# Fitting an antibody to a helical patch on an alpha-isopropylmalate synthase regulatory domain

A mostly nonpolar, helical surface poses a problem of shape: it offers few side chains for directional hydrogen bonds, so a binder must bury hydrocarbon closely without crowding it. The site here was such a patch, rich in alanine, leucine and isoleucine, with a few polar groups and a short loop. It lay on an alpha-isopropylmalate synthase regulatory domain-containing protein from Acetobacterium, of which the sequence may represent one domain.

Target: MSSRSGSGVIDALYGAIMEAIGAPIELIDYRINSLSRGKGSLGKVTAQIRCDDQLFSGKAIEQDVMRASALALINAVNKMLLK

Starting antibody Fv: VH: QVQLQESGPGLVKPSETLSLTCTVSGGSIINVLSSLGWIRQPPGKGLEWIGSIAPSGRTTYNPSLKSRVTISVDTSKNQFSLKMNSMTAADTAVYYCARLSLDLELLLGHQYEMYIEYWGQGTLVTVSS VL: QSALTQPPSVSGAPGQRVAISCTGSSANIGAGNLVHWYQQLPRTAPKLLIYGNDFRASGVPDRFSGSQSGTSASLVITGLQPEDEADYFCQSRDSSLNARVFGTGTKVTVL

Here is the predicted structure of the unmutated complex.
Amino acid sequence: MSSRSGSGVIDALYGAIMEAIGAPIELIDYRINSLSRGKGSLGKVTAQIRCDDQLFSGKAIEQDVMRASALALINAVNKMLLK
Amino acid sequence: QVQLQESGPGLVKPSETLSLTCTVSGGSIINVLSSLGWIRQPPGKGLEWIGSIAPSGRTTYNPSLKSRVTISVDTSKNQFSLKMNSMTAADTAVYYCARLSLDLELLLGHQYEMYIEYWGQGTLVTVSS
Amino acid sequence: QSALTQPPSVSGAPGQRVAISCTGSSANIGAGNLVHWYQQLPRTAPKLLIYGNDFRASGVPDRFSGSQSGTSASLVITGLQPEDEADYFCQSRDSSLNARVFGTGTKVTVL
């Protein structure tokens, strides 16, 4: 597991997303699953957001759970922006 | 390998509207950690920020130009545009389109300020009667 | 709109060190806003050189380095090469204007 907290990562990403898109989104689900144990563990993160009553999901798998969290949220937001 | 290319007229008459288009290739025009922008440079002089547009469509303009500038996006063509009304000789410059980016490591360190990662080649716009 | 102040020119012989200052105010660099640097080779578009005060952009040699202190920033080129002859611009955000502001530009001449 990364030494950084999940809430710290989410706060930083939320701030950047708000600045970049200029509109609020609602994070409604955020899940972290460890895919291995011990050295070199992988984290799978699934994030779900809501905007205008539509749901968008993003996933990522990384050795660093903070990076997985950031990418999962970014992937969800990018799906929203393309629709 | 994102690339940007400006297109539009090189000559504009005083008081008329400049209209430029930037075509983005090698990547999507829409990305949450990016914005699209315009910068200009009068011949032999420095750089001036014109404005930017966020993925949501929210615009931010240089206060000195705000009353006559509009930036817009056409996602279906992977393009974005600059319109600038009431052109004068002082507006003669090379106009650059740009893609601004936010580095993930800076973001994780609570630094949210974007930088211009990709510049177009620039197009000279001359305002002359 | 305020500009960040840079020396108009600096020069050095090949292999020497040059430094370019970028002087701002409490409204921009002194507010904790990041400084970015762009290199503009003759008759070309600018390109990103340094971002976030001291991170090098992809492909930029480590002889280029950036720093920030107080209301000012600095770009240092060590081991000066002929291809470094260019204009260099700093850039930050001005919090009072809510706008991006560029430095006045510095021409580096390689002797």

All structures and binding outcomes described here were computed, and none came from an experiment. HC and LC denote the antibody's heavy and light chains, each numbered sequentially. Every design made one replacement in the working design, the best up to that point, and was compared with it.

The starting model met the target through its HC loops, with no packing from the LC. CDR-H1 lay against target Ile17, Ile74, Val77, Asn78 and Leu81, and CDR-H2 reached target Ile21. CDR-H3 covered target Ala12, Leu13, Ala16, Met66 and Arg67.

## HC Tyr112Trp

Replacing HC Tyr112 in CDR-H3 with tryptophan was predicted to be neutral. The tyrosine had rested on target Ala16. The larger indole kept that contact and reached target Ala12, while HC Ile30 picked up target Leu82. The extra nonpolar coverage brought no evident advantage, and tyrosine stayed.

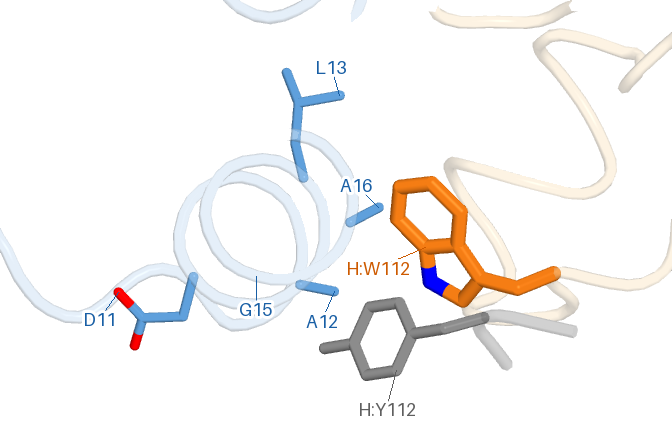
HC Tyr112Trp near target Ala12 and Ala16, with the old side chain gray, the new one orange and target residues blue. In every panel, a dashed line is a polar contact in that particular model; only those that persist from model to model count as bonds in the text.

## HC Ile30Arg

The prediction for HC Ile30Arg, in CDR-H1, was also neutral. Arginine packed against target Leu81, as isoleucine had. Its methylene stem could plausibly stand in for an aliphatic side chain while the charged tip remained in solvent. The working design was unchanged.

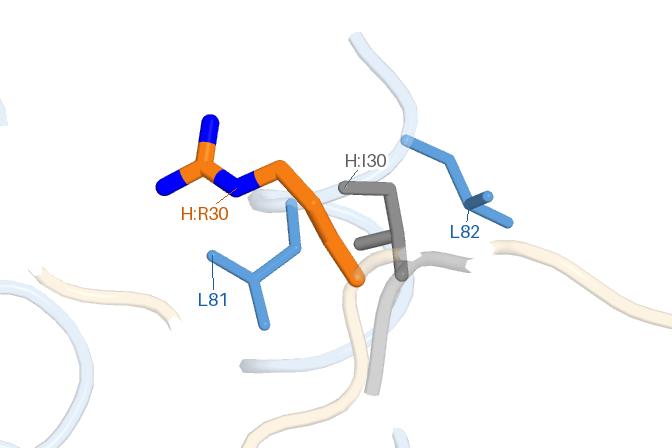
HC Ile30Arg beside target Leu81 and Leu82.

## HC Leu33Asn

HC Leu33Asn was predicted to be deleterious. This CDR-H1 leucine had lain against target Ile74, and with asparagine the complex could no longer be modelled reliably. An amide is costly to strip of water and isoleucine offers no polar side-chain partner, which may explain the loss. Leucine was retained.

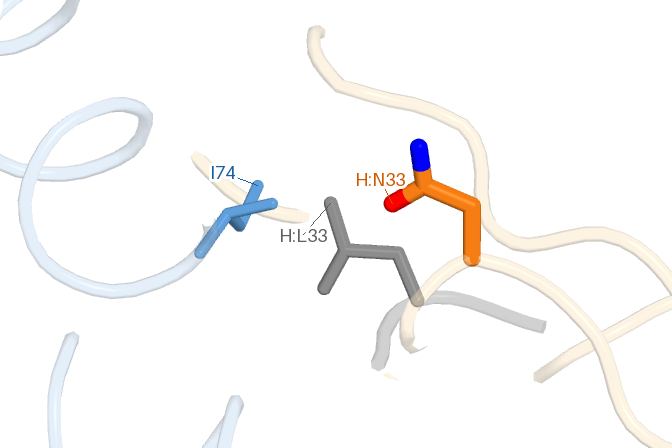
HC Leu33Asn and target Ile74.

## HC Ser56Asp

Aspartate in place of HC Ser56, in CDR-H2, gave a neutral prediction. Serine had packed on target Ile21, whereas aspartate only grazed it, as might be expected of a carboxylate beside hydrocarbon. New contacts from HC Ile30 to target Leu82 and from HC Val32 to target Leu81 may have compensated. The replacement was not kept.

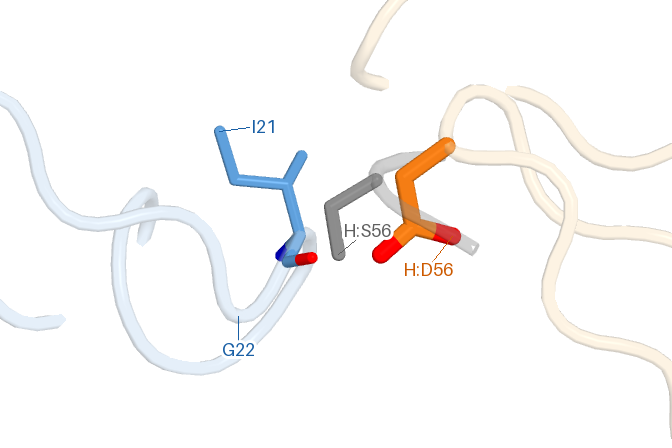
HC Ser56Asp next to target Ile21 and Gly22.

## HC Leu102Phe

The design carrying HC Leu102Phe in CDR-H3 was predicted to be deleterious and was set aside. The leucine had made no persistent contact with the target, yet the phenylalanine model had no dependable binding orientation. The contacts did not explain this, although a rigid ring could have disturbed the loop's own packing.

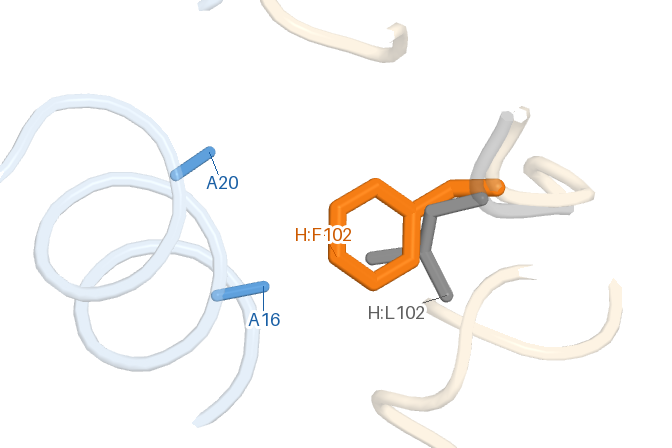
HC Leu102Phe with target Ala16 and Ala20.

## HC Pro55Ala

Exchanging HC Pro55 in CDR-H2 for alanine was predicted to be neutral. Proline had brushed target Ala20 and Leu81. Alanine kept only the light touch on Leu81, and HC Ile30 again reached target Leu82. The proline ring seemed dispensable in this setting, but with no gain from removing it, it remained.

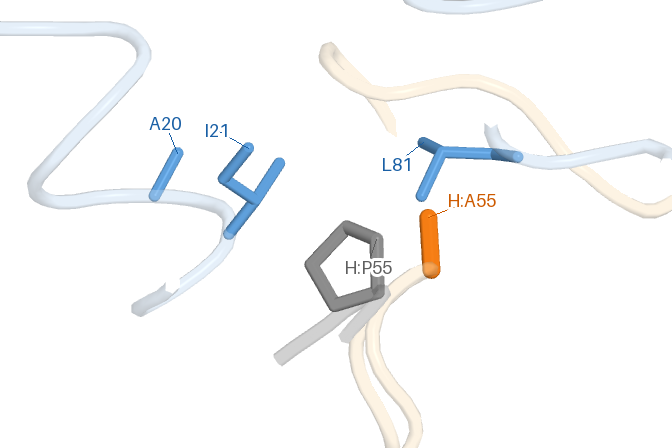
HC Pro55Ala among target Ala20, Ile21 and Leu81.

## HC Val32Tyr

A deleterious effect was predicted for HC Val32Tyr in CDR-H1. Valine had nestled among target Ile17, Ile74 and Val77, with its backbone hydrogen-bonded to target Asn78. The tyrosine variant could not be placed on the target with confidence, probably because so enclosed a position had no room for a phenol ring. The working design kept valine.

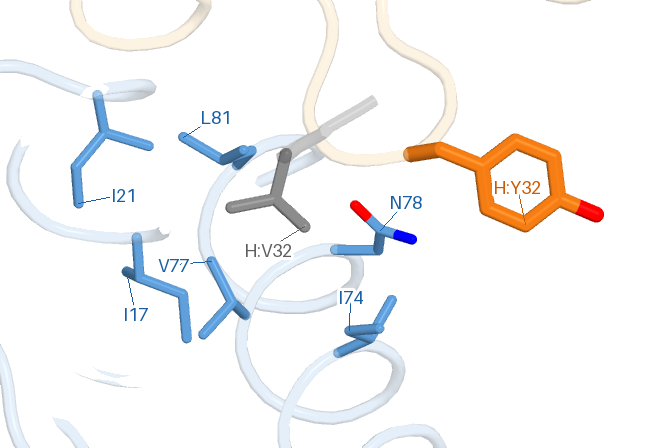
HC Val32Tyr, overlaid on the earlier design's pose, with target Ile17, Ile74, Val77 and Asn78.

## HC Arg58His

HC Arg58His, in CDR-H2, was predicted to be deleterious and was dropped. The arginine had no stable target contact, but histidine left the binding mode uncertain. A long, flexible cation had become a short, largely uncharged ring, and no lost contact accounted for the result.

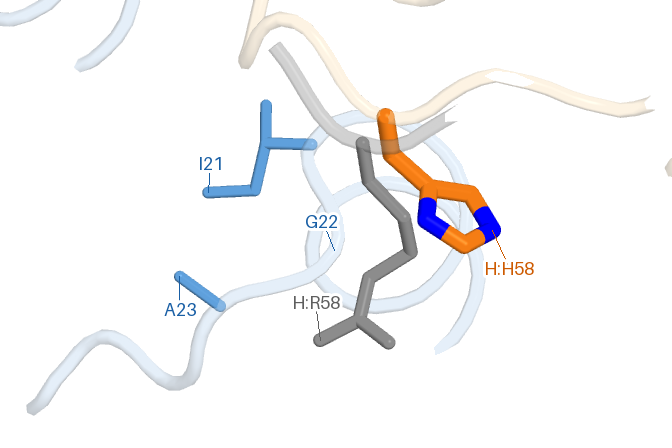
HC Arg58His near target Ile21, Gly22 and Ala23.

## HC Ile30Tyr

Tyrosine at HC Ile30 was predicted to be deleterious. The isoleucine's packing on target Leu81 gave way to an unreliable model of the complex. Since arginine had been tolerated here, length or polarity alone seemed an unlikely cause, and the broad, rigid ring was the likelier problem. Isoleucine stayed.

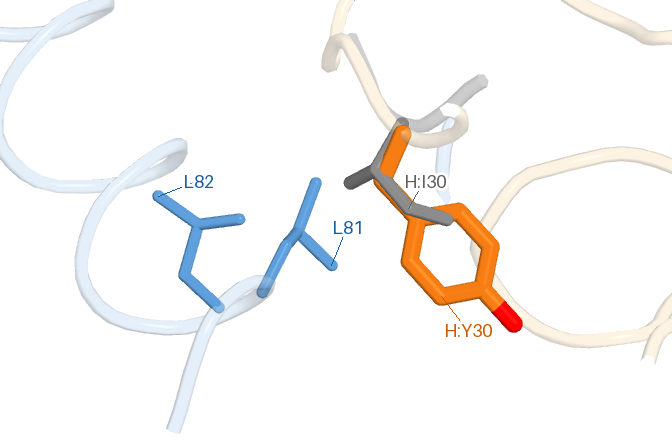
HC Ile30Tyr alongside target Leu81 and Leu82.

## HC Arg58Tyr

For HC Arg58Tyr the prediction was deleterious. Tyrosine offered more reach than histidine and a hydroxyl for hydrogen bonding, but yielded no well-defined complex. With no steady arginine contact to lose, the cause again could not be read from the interface. The replacement was discarded.

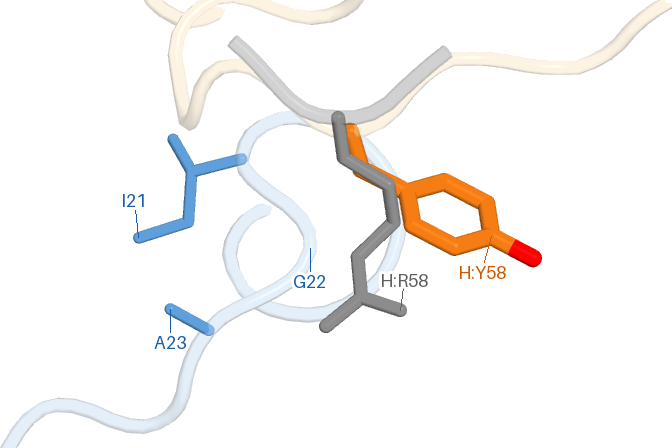
HC Arg58Tyr, superposed on the earlier design's pose, beside target Ile21, Gly22 and Ala23.

## HC Arg58Trp

HC Arg58Trp was likewise predicted to be deleterious, and arginine remained. As with the other rings, no trustworthy pose emerged. Together these variants suggested an indirect role for the arginine's charge or flexibility, or else a poor fit for rings near the target loop. They could not distinguish between those explanations.

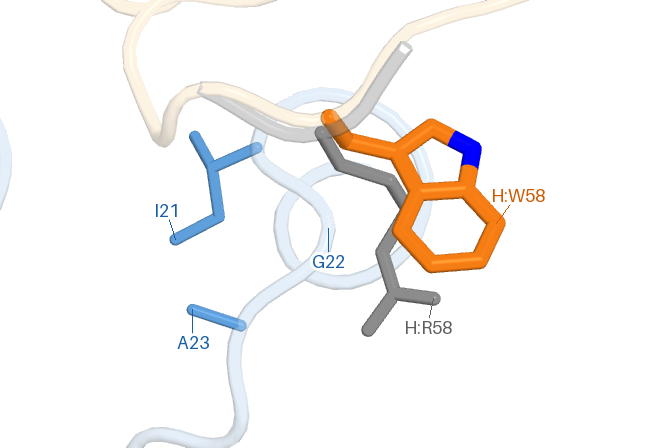
HC Arg58Trp with target Ile21, Gly22 and Ala23.

## HC Leu104Ala

Shortening HC Leu104 in CDR-H3 to alanine was predicted to be deleterious. Leucine had packed against target Arg67, whose side chain offers a hydrocarbon stem as well as a charge. The alanine model was too uncertain to assign contacts, but a methyl group presumably could not span the same gap. Leucine was kept.

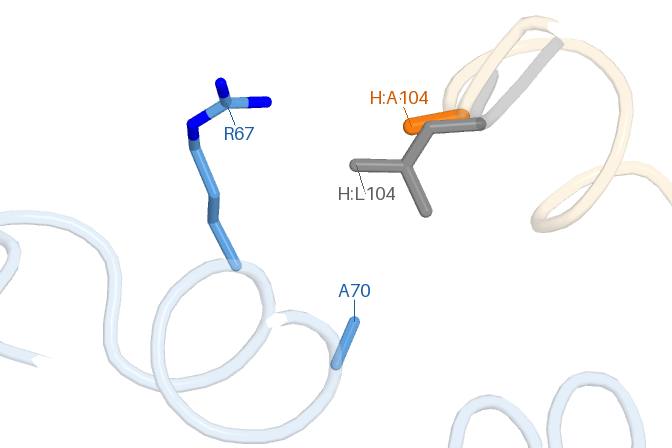
HC Leu104Ala facing target Arg67 and Ala70.

## HC Val32Ala

Shortening HC Val32 to alanine was predicted to be beneficial. Alanine gave up the contacts with target Ile17 and Ile74, but preserved the packing on target Val77 and the backbone hydrogen bond to target Asn78. Meanwhile HC Ser56 settled against target Gly22, hydrogen-bonded to its backbone, and formed a backbone-to-backbone hydrogen bond with target Ile21.

The smaller side chain may have let CDR-H2 sit closer to the target, a reading consistent with the poor showing of tyrosine at this position. This became the working design.

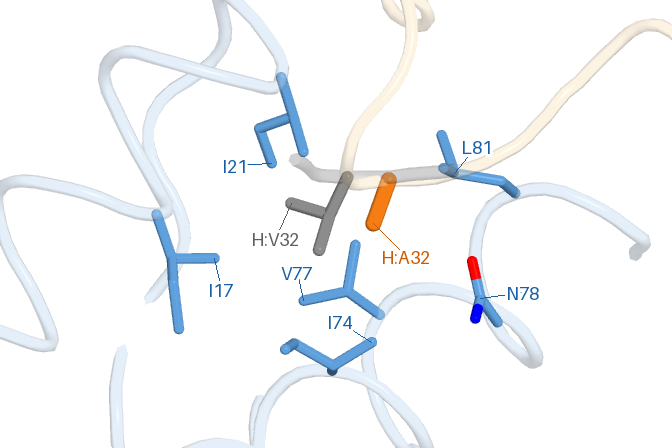
HC Val32Ala amid target Ile17, Ile74, Val77 and Asn78.

## HC Ala54Ser

On the HC Ala32 background, HC Ala54Ser in CDR-H2 was predicted to be neutral. Alanine had lightly touched target Ala20, Ile21 and Gly22, while serine grazed only Ile21. HC Ser56 also lost its new hydrogen bonds to target Ile21 and Gly22. That this carried no clear penalty cautioned against crediting those bonds alone for the preceding gain. HC Ala54 was retained.

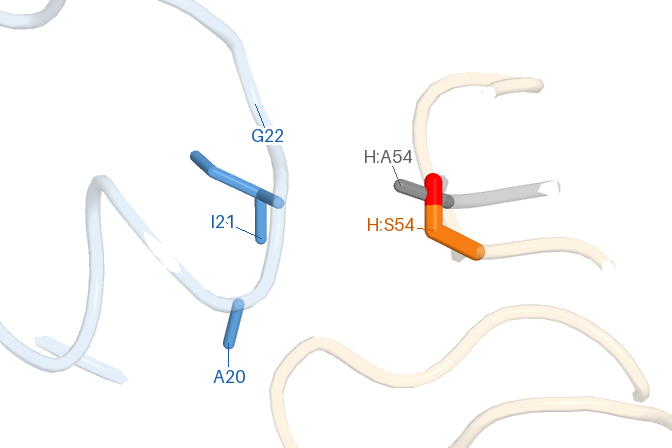
HC Ala54Ser close to target Ala20, Ile21 and Gly22.

## HC Tyr112Thr

HC Tyr112Thr was predicted to be strongly beneficial and joined HC Ala32 in the working design. Threonine preserved the tyrosine's contact with target Ala16 and added packing on target Glu19. HC Ile30 gained target Leu82, though that had also happened in neutral designs.

Threonine's compact methyl and hydroxyl plausibly suited the boundary between an alanine and a glutamate better than either tyrosine or tryptophan. Still, the modest change in contacts did not fully explain so large an effect.

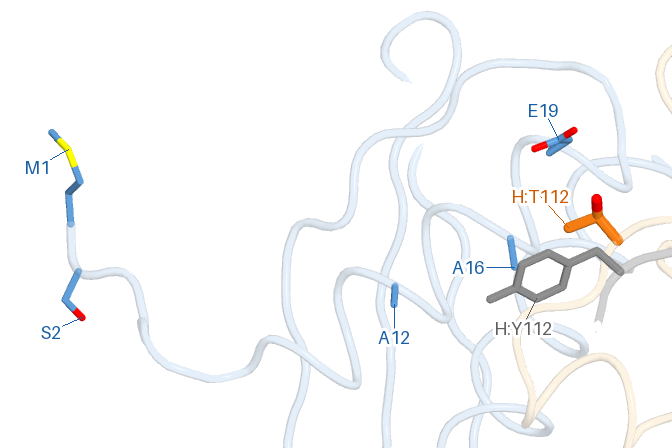
HC Tyr112Thr with target Ala12, Ala16 and Glu19.

## HC His110Leu

With HC Ala32 and Thr112 in place, a beneficial effect was predicted for HC His110Leu in CDR-H3. Both histidine and leucine packed on target Ala12, but leucine could cover its methyl group without burying polar ring nitrogens. HC Thr112 also gained a hydrogen bond to target Glu19, so better nonpolar matching and a small adjustment of the loop may both have contributed. The replacement was carried forward.

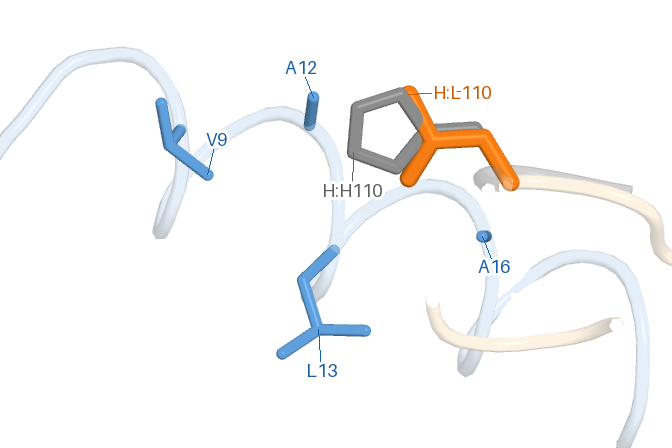
HC His110Leu near target Val9, Ala12, Leu13 and Ala16.

## What the target wanted from a binder

The best design combined HC Val32Ala, Tyr112Thr and His110Leu with an unchanged LC. It was predicted to bind far better than the starting antibody, through a confidently modelled interface.

Final antibody Fv: VH: QVQLQESGPGLVKPSETLSLTCTVSGGSIINALSSLGWIRQPPGKGLEWIGSIAPSGRTTYNPSLKSRVTISVDTSKNQFSLKMNSMTAADTAVYYCARLSLDLELLLGLQTEMYIEYWGQGTLVTVSS VL: QSALTQPPSVSGAPGQRVAISCTGSSANIGAGNLVHWYQQLPRTAPKLLIYGNDFRASGVPDRFSGSQSGTSASLVITGLQPEDEADYFCQSRDSSLNARVFGTGTKVTVL

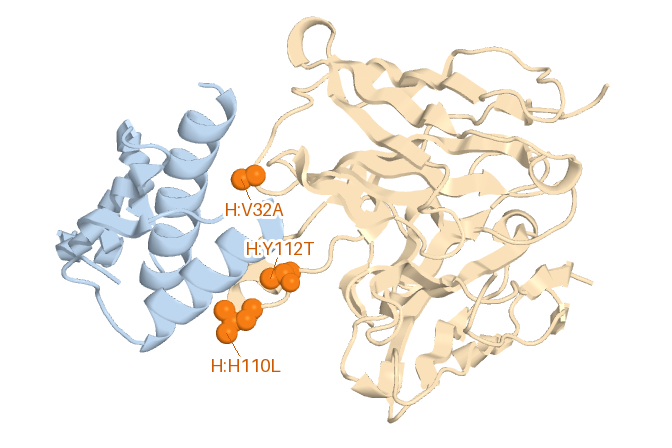
The final complex, with the target pale blue, the antibody pale orange and side chains that differ from the start as orange spheres.

The predictions favored aliphatic side chains over the helices. HC Leu33 lay on target Ile74, HC Leu110 on target Ala12, and HC Ile30 on target Leu81 and Leu82, where arginine had also been tolerated. HC Leu104 ended up against target Leu71. Though never varied, HC Leu107 covered target Leu13, Ala16, Ile17 and Ile74, HC Leu108 met target Met66 and Arg67, and HC Met114 met target Ala20.

Small residues were favored at HC 32, where alanine faced target Val77 and bonded through its backbone to target Asn78, and at HC 112, where threonine lay across target Ala16 and Glu19. Other polar groups had specific partners. HC Ser56 hydrogen-bonded to the backbone of target Ile21 and Gly22, flanked by packing from HC Pro55 and Arg58. HC Glu105 formed a salt bridge with target Arg67, whose contribution was not tested.

The predictions argued against aromatic rings at HC 30, 32, 58 and 102, an amide at HC 33, and truncation at HC 104. Overall they favored a close-fitting, leucine-rich surface, with small side chains where the fit appeared tight and polar groups where the target could pair with them.